User: The target is the connector region of HrpB, an ATP-dependent RNA helicase from Pseudomonas, and the binder is a 76-residue minibinder.

Target sequence: MADPEHPRWLGALLALAYPDRVAQQRRPGGAEYRLANGRAALFSETDSLMKQPWLVIADLGSRQGQREERIYLAADFDPVLFDSVLAEQVRQVDQLDWDEREGVLRAERQRKVGELVLSREPLSGLDESARTQALVNLVRRKGLELLPWTPELRQWQARVALLRQLDLEATGASQWPDVSDGALLKGLEQWLQPYLGKVSRLSHFANLELAGIIHNLLPWPLPQRLDELAPIT

Starting binder: MSYNTEKAIEILKAAVKRLKEKLEEKKDEDPKIRLEWEEILDGAEELIDAYESEDFEKAKEVLDEILEAAAEYNNN

A model of the two together, with the target as the first chain:
Amino acid sequence: MADPEHPRWLGALLALAYPDRVAQQRRPGGAEYRLANGRAALFSETDSLMKQPWLVIADLGSRQGQREERIYLAADFDPVLFDSVLAEQVRQVDQLDWDEREGVLRAERQRKVGELVLSREPLSGLDESARTQALVNLVRRKGLELLPWTPELRQWQARVALLRQLDLEATGASQWPDVSDGALLKGLEQWLQPYLGKVSRLSHFANLELAGIIHNLLPWPLPQRLDELAPIT
Amino acid sequence: MSYNTEKAIEILKAAVKRLKEKLEEKKDEDPKIRLEWEEILDGAEELIDAYESEDFEKAKEVLDEILEAAAEYNNN
């Protein structure tokens, strides 16, 4: 017979009634729980439910001027119910996160309810397009200095920008592309991403042949004309 | 908070109230789905009655029926 003081099925019924009020404890034994919508919910006083890592909350209240909700009535439940009664609320998400400490991309498959992560498992093998897009996003976030610039390449950039500006002043149009840092960041998917297939670690960016990659922004015959019109000084 | 009988009844009554509200919001749903919701509601009311009567053997039987109905609803 189920324990009438601690019946695990109450959580199932409450979750059917309030599916958006599933909450996960932040620290073992702590008073604070995180709701599926990302908000915090707290017990005001010690409660025996604080032994439970998972609750569903029937009665919440907020105090004026507070972001956190107070828990007035809740039930615990076995998270195995996410495989049955609560299965509709679970999403599977493939997450690609940059590990700043190790300087690598990590992929994992997560099962989630709202913002709450139920489980994680590592993924081996990523779609190359998704991986190279994540690397592009990293360059956009960190800036172009992540790439192996040289003083010679920065001079090249300045020479192209000069010729572009002169054409714009003279005629209002130019055959020279916009190679400003802003334009380069905006177009990373076009000019950089095709060359990121062998990059899986931060240190691999130093191995890119950046000169060859960037020089491809100039269609023939502009590379020869650059040396004629704006020689290296 | 302990799950004593008084708290269990309070939780069940809150759940029933909310489920009735959701059923009213879903008046245009597939009739089969509405019937499954009505069965869950009826079971929850029986469970309240079983707890108020301290008939825990009946409460277990009703619980098993509710969980089966909820599993069918989520697997539609």

What is the site like?

Expert: It is largely nonpolar. The target's W9, L10, L13, L14, L16 and A17 form a helical surface, bordered by P4, Y18, L73 and V85. The binder lays its first helix across this, with support from the other two. All structures and binding changes here are computational predictions, not observations.

User: Taking the starting binder as the baseline, a quick check on K22E: gain, loss, or wash?

Expert: A predicted loss. The binder's K22 hydrogen-bonds to the backbone of target L16, while the mutant has no reliable docked position. Glutamate cannot donate that bond, and its charge may sit poorly near a backbone carbonyl. The baseline stays.

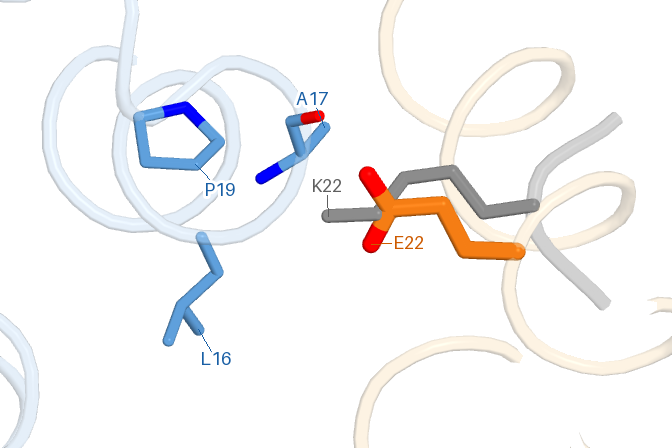
K22E near target L16, A17 and P19, with the old side chain gray, the new one orange and target residues blue. Each close-up shows one of several predicted models, with close polar atoms joined by dashes; the text counts only contacts that most of the models share.

User: If we swap in K7R and L12M, does the binder hold the target any differently?

Expert: Yes, it is predicted to hold on better. Binder K7 has no stable partner, whereas R7 forms a salt bridge with target D47. The flexible M12 keeps leucine's contact with target L10 and trades W9 for L13. Either change could be responsible, and both enter the baseline.

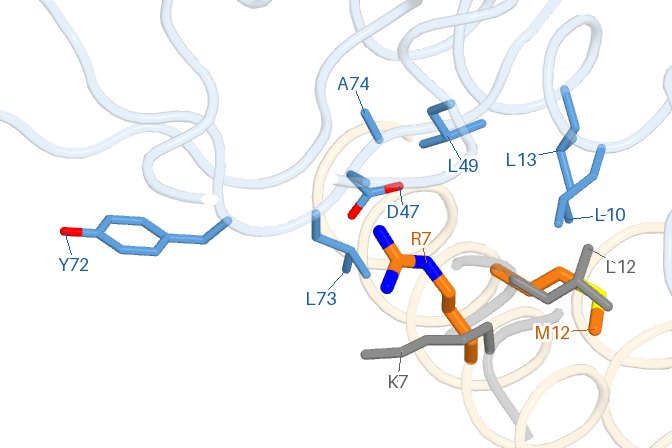
L12M and K7R among target L10, L13, D47, L49 and L73.

User: Suppose L63N and A71F are introduced. What happens to binding?

Expert: It is expected to weaken. N63 still lies against target W9, as leucine does, and adds a hydrogen bond to it. Position 71 goes from grazing target V85 to grazing S84, so the large ring finds little to cover. The binder also shifts, and its E10 leaves target L73. The blame can't be divided, and neither change is kept.

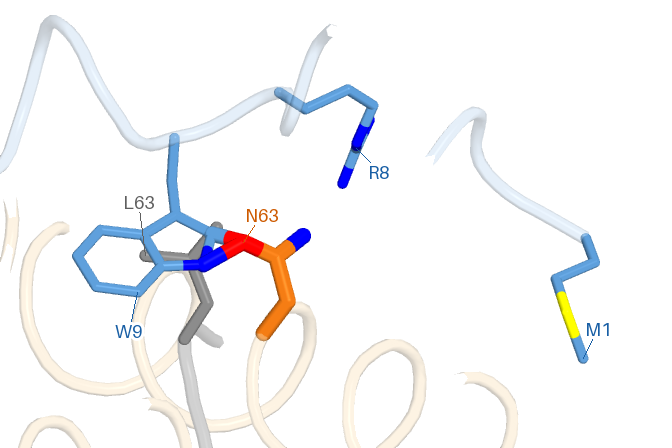
L63N beside target M1, R8 and W9.

User: Is the mutant with A14L, F56L and L67R a stronger binder?

Expert: No, it is predicted to be far weaker, with no dependable binding arrangement. In the baseline, binder A14 just reaches target Y18 and A58, F56 has no lasting contact, and L67 rests on target A12. Forcing arginine's charge against that nonpolar spot is a plausible cause, though crowding at 14 or altered packing at 56 could contribute. All three are dropped.

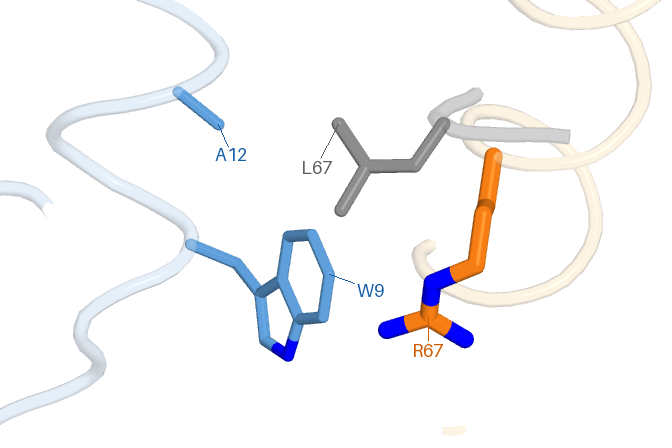
L67R near target W9 and A12, with the mutant laid onto the baseline's pose.

User: Hypothetically, would L47P make binding worse or better?

Expert: Worse, according to the prediction. Binder L47 only brushes target L13, and proline loses even that. The binder moves, so its E10 no longer lies against target L73, nor its N74 against V85. Proline probably distorts the second helix, which would explain effects so far away. Leucine stays.

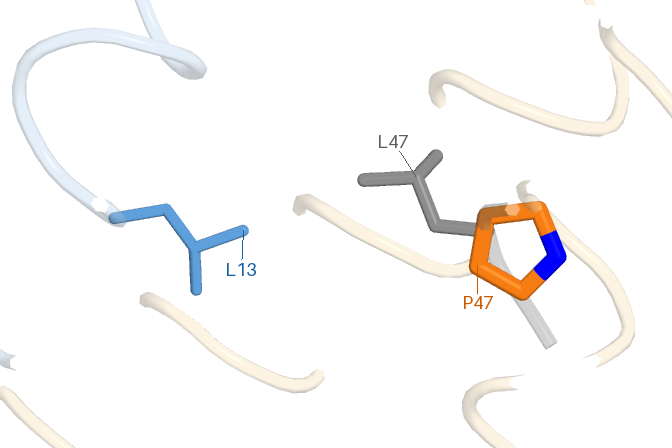
L47P next to target L13.

User: What about N4R with Y51F: gain, loss, or wash?

Expert: A computed loss. Binder N4 sits against target E5, but R4 finds no consistent partner despite its opposite charge. Position 51 moves from a faint touch on target P4 to packing against W9, while giving up its hydroxyl. Which change costs more is unresolved, and the baseline is unchanged.

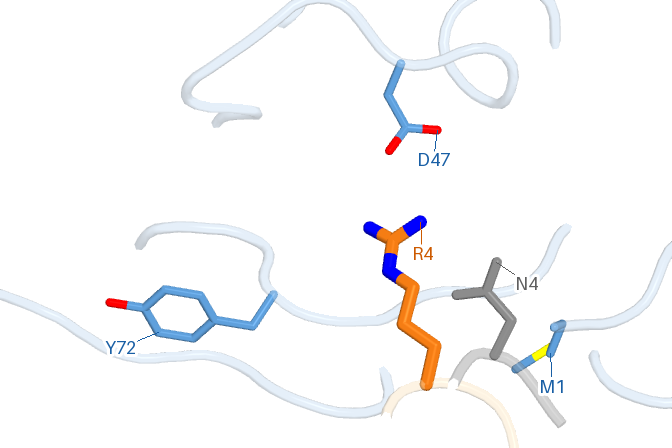
N4R with target M1, D47 and Y72, with the baseline binder laid onto the mutant's pose.

User: Does swapping in N74Q alter the binder's grip?

Expert: Not really; the prediction is about the same. Binder N74 both touches target V85 and hydrogen-bonds to its backbone. The longer glutamine keeps only the packing, which suggests the bond contributes little. N74 is retained.

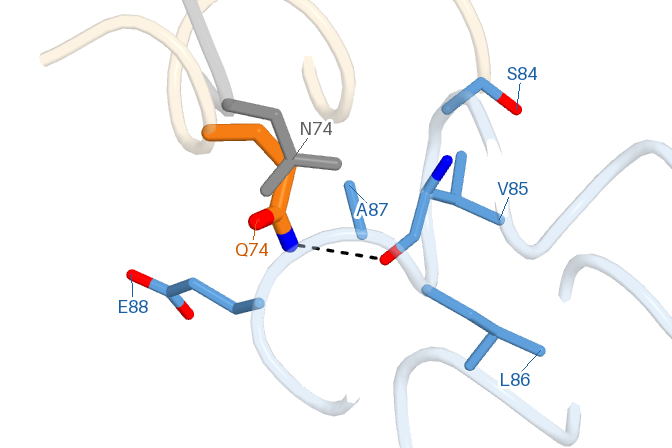
N74Q alongside target S84, V85, L86, A87 and E88.

User: Suppose we introduce L19Y. What follows?

Expert: Binding is predicted to improve. Binder L19 rests on target A17, whereas tyrosine covers both L16 and A17 and hydrogen-bonds to the backbone of L13. A ring tipped with a hydroxyl seems to suit a nonpolar patch with an accessible backbone. The gain comes even though binder A15 leaves target L13 and L14, and binder K22 exchanges its bond to L16 for packing on A17. Y19 joins the baseline.

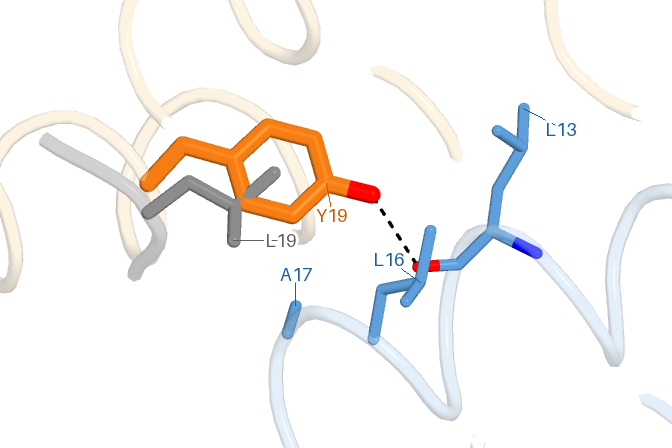
L19Y with target L13, L16 and A17.

User: Is the R18K mutant a stronger binder?

Expert: No, it is modelled as far weaker, and no convincing complex emerges. Binder R18 lies against target A17 and Y18 and hydrogen-bonds to the A17 backbone. Lysine preserves the charge, so arginine's reach and flat guanidinium group are probably what matter. R18 stays.

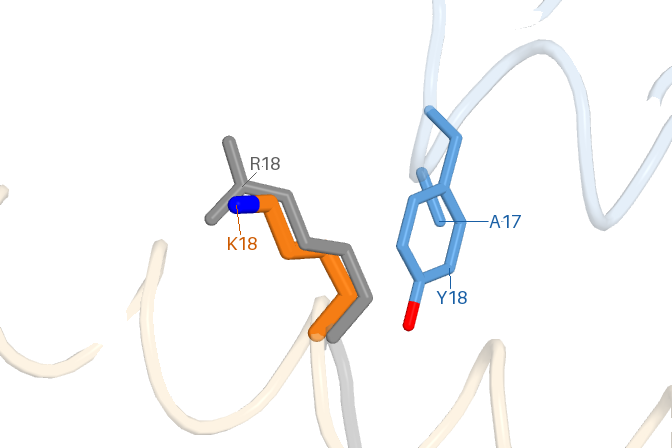
R18K beside target A17 and Y18.

User: Would E45K make binding worse or better?

Expert: Better, as computed. Neither glutamate nor lysine at this position in the binder's second helix has a stable contact with the target, so contacts don't explain it. Long-range attraction to the target's acidic residues is only a guess. K45 is carried forward.

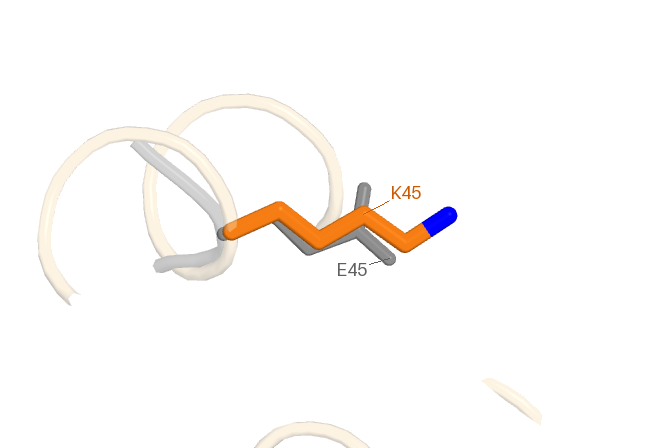
E45K, with no target residue close enough to be drawn.

User: A quick check on A14V plus K60D: gain, loss, or wash?

Expert: A predicted gain. Binder A14 has a backbone hydrogen bond to target Y18, while valine packs against Y18 and A58, perhaps filling a small hollow. D60 just reaches target M1, where lysine has no regular contact. Binder A15 regains target L14, but binder A8 leaves L10, R7 loses its salt bridge to D47, and R18 loses its bond to A17. Those links therefore look dispensable. The pair shares the credit and enters the baseline.

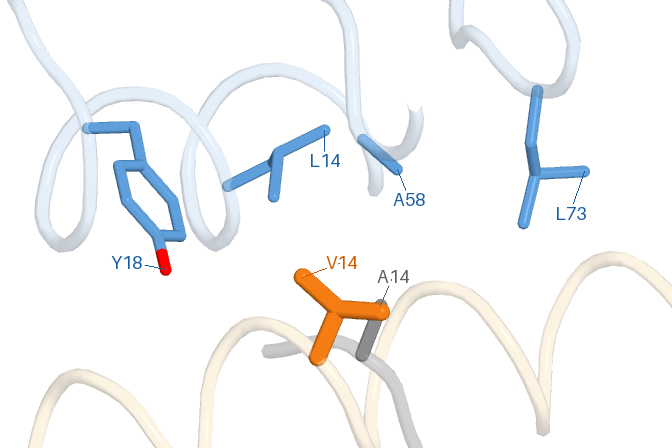
A14V among target L14, Y18, A58 and L73.

User: If we swap in N4A, L47V and A71L, is the hold any different?

Expert: Yes, the binder is predicted to lose hold. A4 still touches target E5 but lacks asparagine's hydrogen bond to H6. V47 loses leucine's contact with target W9, while L71 packs against target S84 and V85, which alanine hardly reaches. Binder M12 slides from W9 to L10 and L13, and binder S2 and Y51 lose their bonds to target E5 and P4. A looser grip on the target's N-terminal stretch may outweigh the added packing. None of the changes is kept.

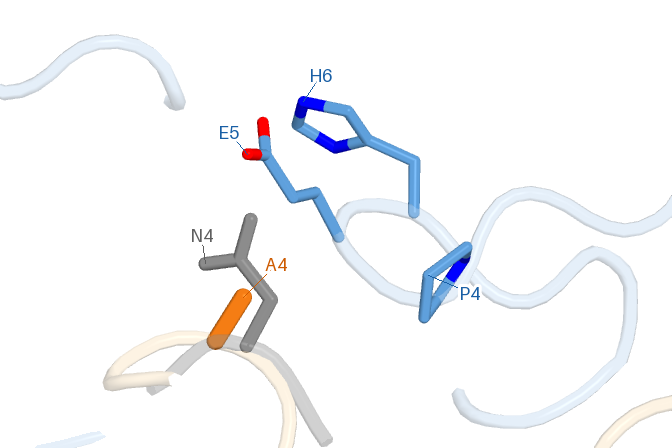
N4A beside target P4, E5 and H6.

User: Suppose R7L is introduced. What happens?

Expert: Probably little, by the prediction. Binder R7 lies against target L73, which leucine only skims. Binder S2 and N4 lose their links to target E5 and H6, while binder L63 and D64 pick up H6, with D64 also nearing the like-charged target D3. These shifts may cancel, and a positive charge at 7 appears optional. R7 remains.

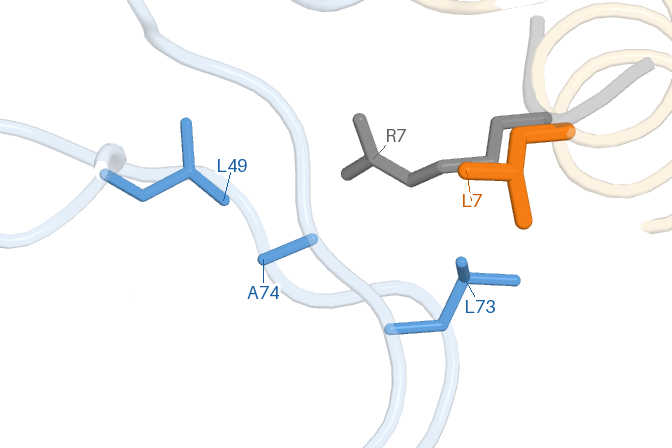
R7L near target L49, L73 and A74.

User: Is the R18Y mutant a stronger binder?

Expert: No, it is predicted to be far weaker. The binder's new tyrosine keeps arginine's contact with target Y18, trades A17 for L14, and hydrogen-bonds to target R21. Binder A15 and Y19 gain packing on target L13, but binder I11 leaves L14, and binder N4 and Y51 lose their bonds to H6 and P4. The rigid ring may unseat the first helix. As with lysine, arginine's shape seems hard to replace, and it stays.

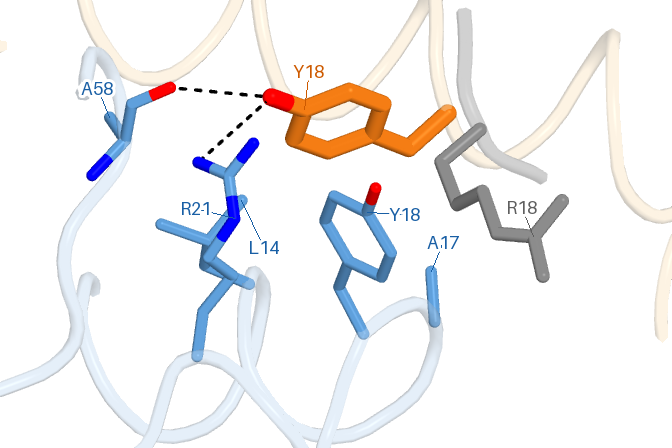
R18Y among target L14, A17, Y18, R21 and A58.

User: Hypothetically, would S2K make binding worse or better?

Expert: Worse, in the model. Binder S2 hydrogen-bonds to target E5, and lysine forms no lasting replacement. The bonds from binder N4 to target H6 and from binder Y51 to target P4 also disappear. A short polar side chain seems to fit here better than a long, mobile one. S2 is kept.

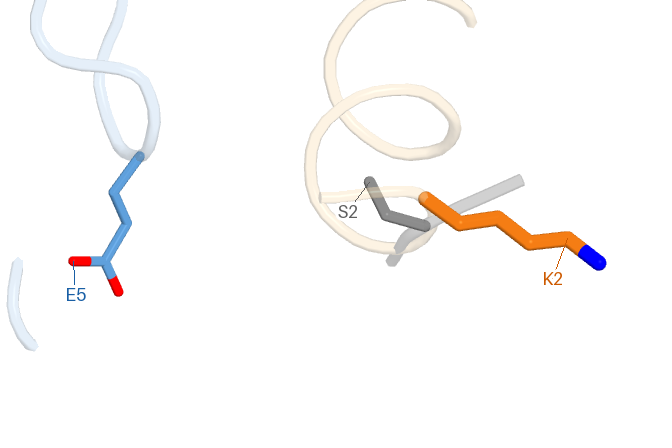
S2K next to target E5.

User: And K22L, L47V and L63A together: gain, loss, or wash?

Expert: A predicted gain. L22 lightly touches target L16 and A17, where lysine packs against A17. The smaller V47 and A63 both keep their leucines' contact with target W9, possibly letting it settle more comfortably. Binder M12 adds target L10 and L13, and binder N4 moves its hydrogen bond from H6 to E5. L47V also appears in a losing mutant, so its effect may depend on its neighbours, and no single change can be credited. All three are adopted.

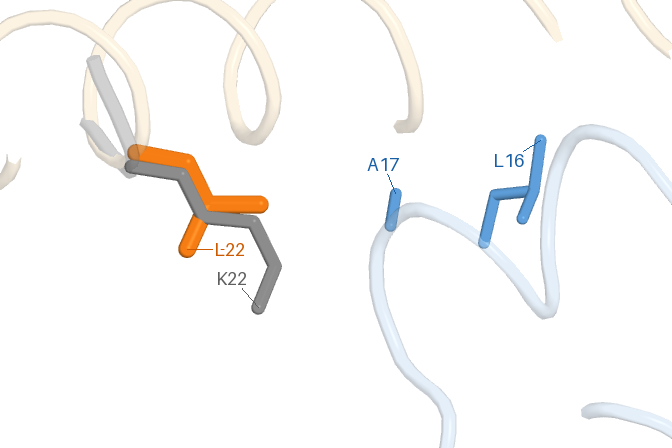
K22L beside target L16 and A17.

User: Which design is best overall?

Expert: That last mutant, with a confidently modelled interface and far better predicted binding than the start. It carries K7R, L12M, A14V, L19Y, K22L, E45K, L47V, K60D and L63A.

Final binder: MSYNTERAIEIMKVAVKRYKELLEEKKDEDPKIRLEWEEILDGAKEVIDAYESEDFEKADEVADEILEAAAEYNNN

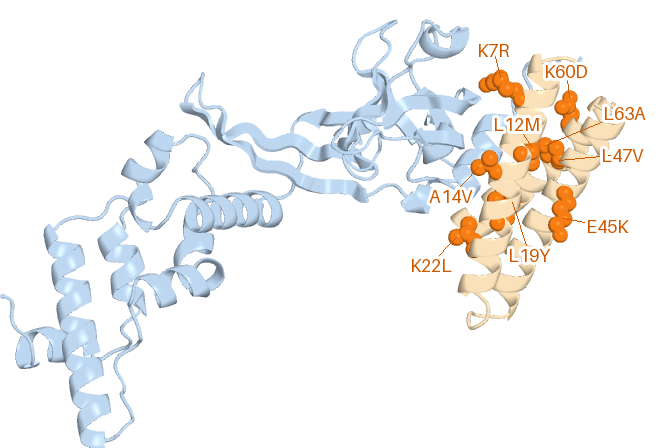
The final complex, with the target pale blue, the binder pale orange and side chains that differ from the start as orange spheres.

User: So what does this target want from a binder?

Expert: The predictions favor a nonpolar centre, with binder I11, M12 and L67 covering the target's leucines and W9. Along the first helix, they most clearly favor arginine at 18 against target A17 and Y18, and tyrosine at 19 reaching the L13 backbone. Valine at 14 by target A58, and small nonpolar residues at 47 and 63 around W9, fit well, though each comes with other changes.

At the rim, the best design uses short polar side chains: binder S2 and N4 bond to target E5, D60 bonds to W9, and D64 pairs with R8. Binder Y51 holds target P4, and lysine is favored at 45 without any direct contact. Positions 7 and 74 tolerate the alternatives tried.

The predictions argue against lysine or tyrosine at 18, glutamate at 22, lysine at 2 and proline at 47, and less certainly against arginine at 67.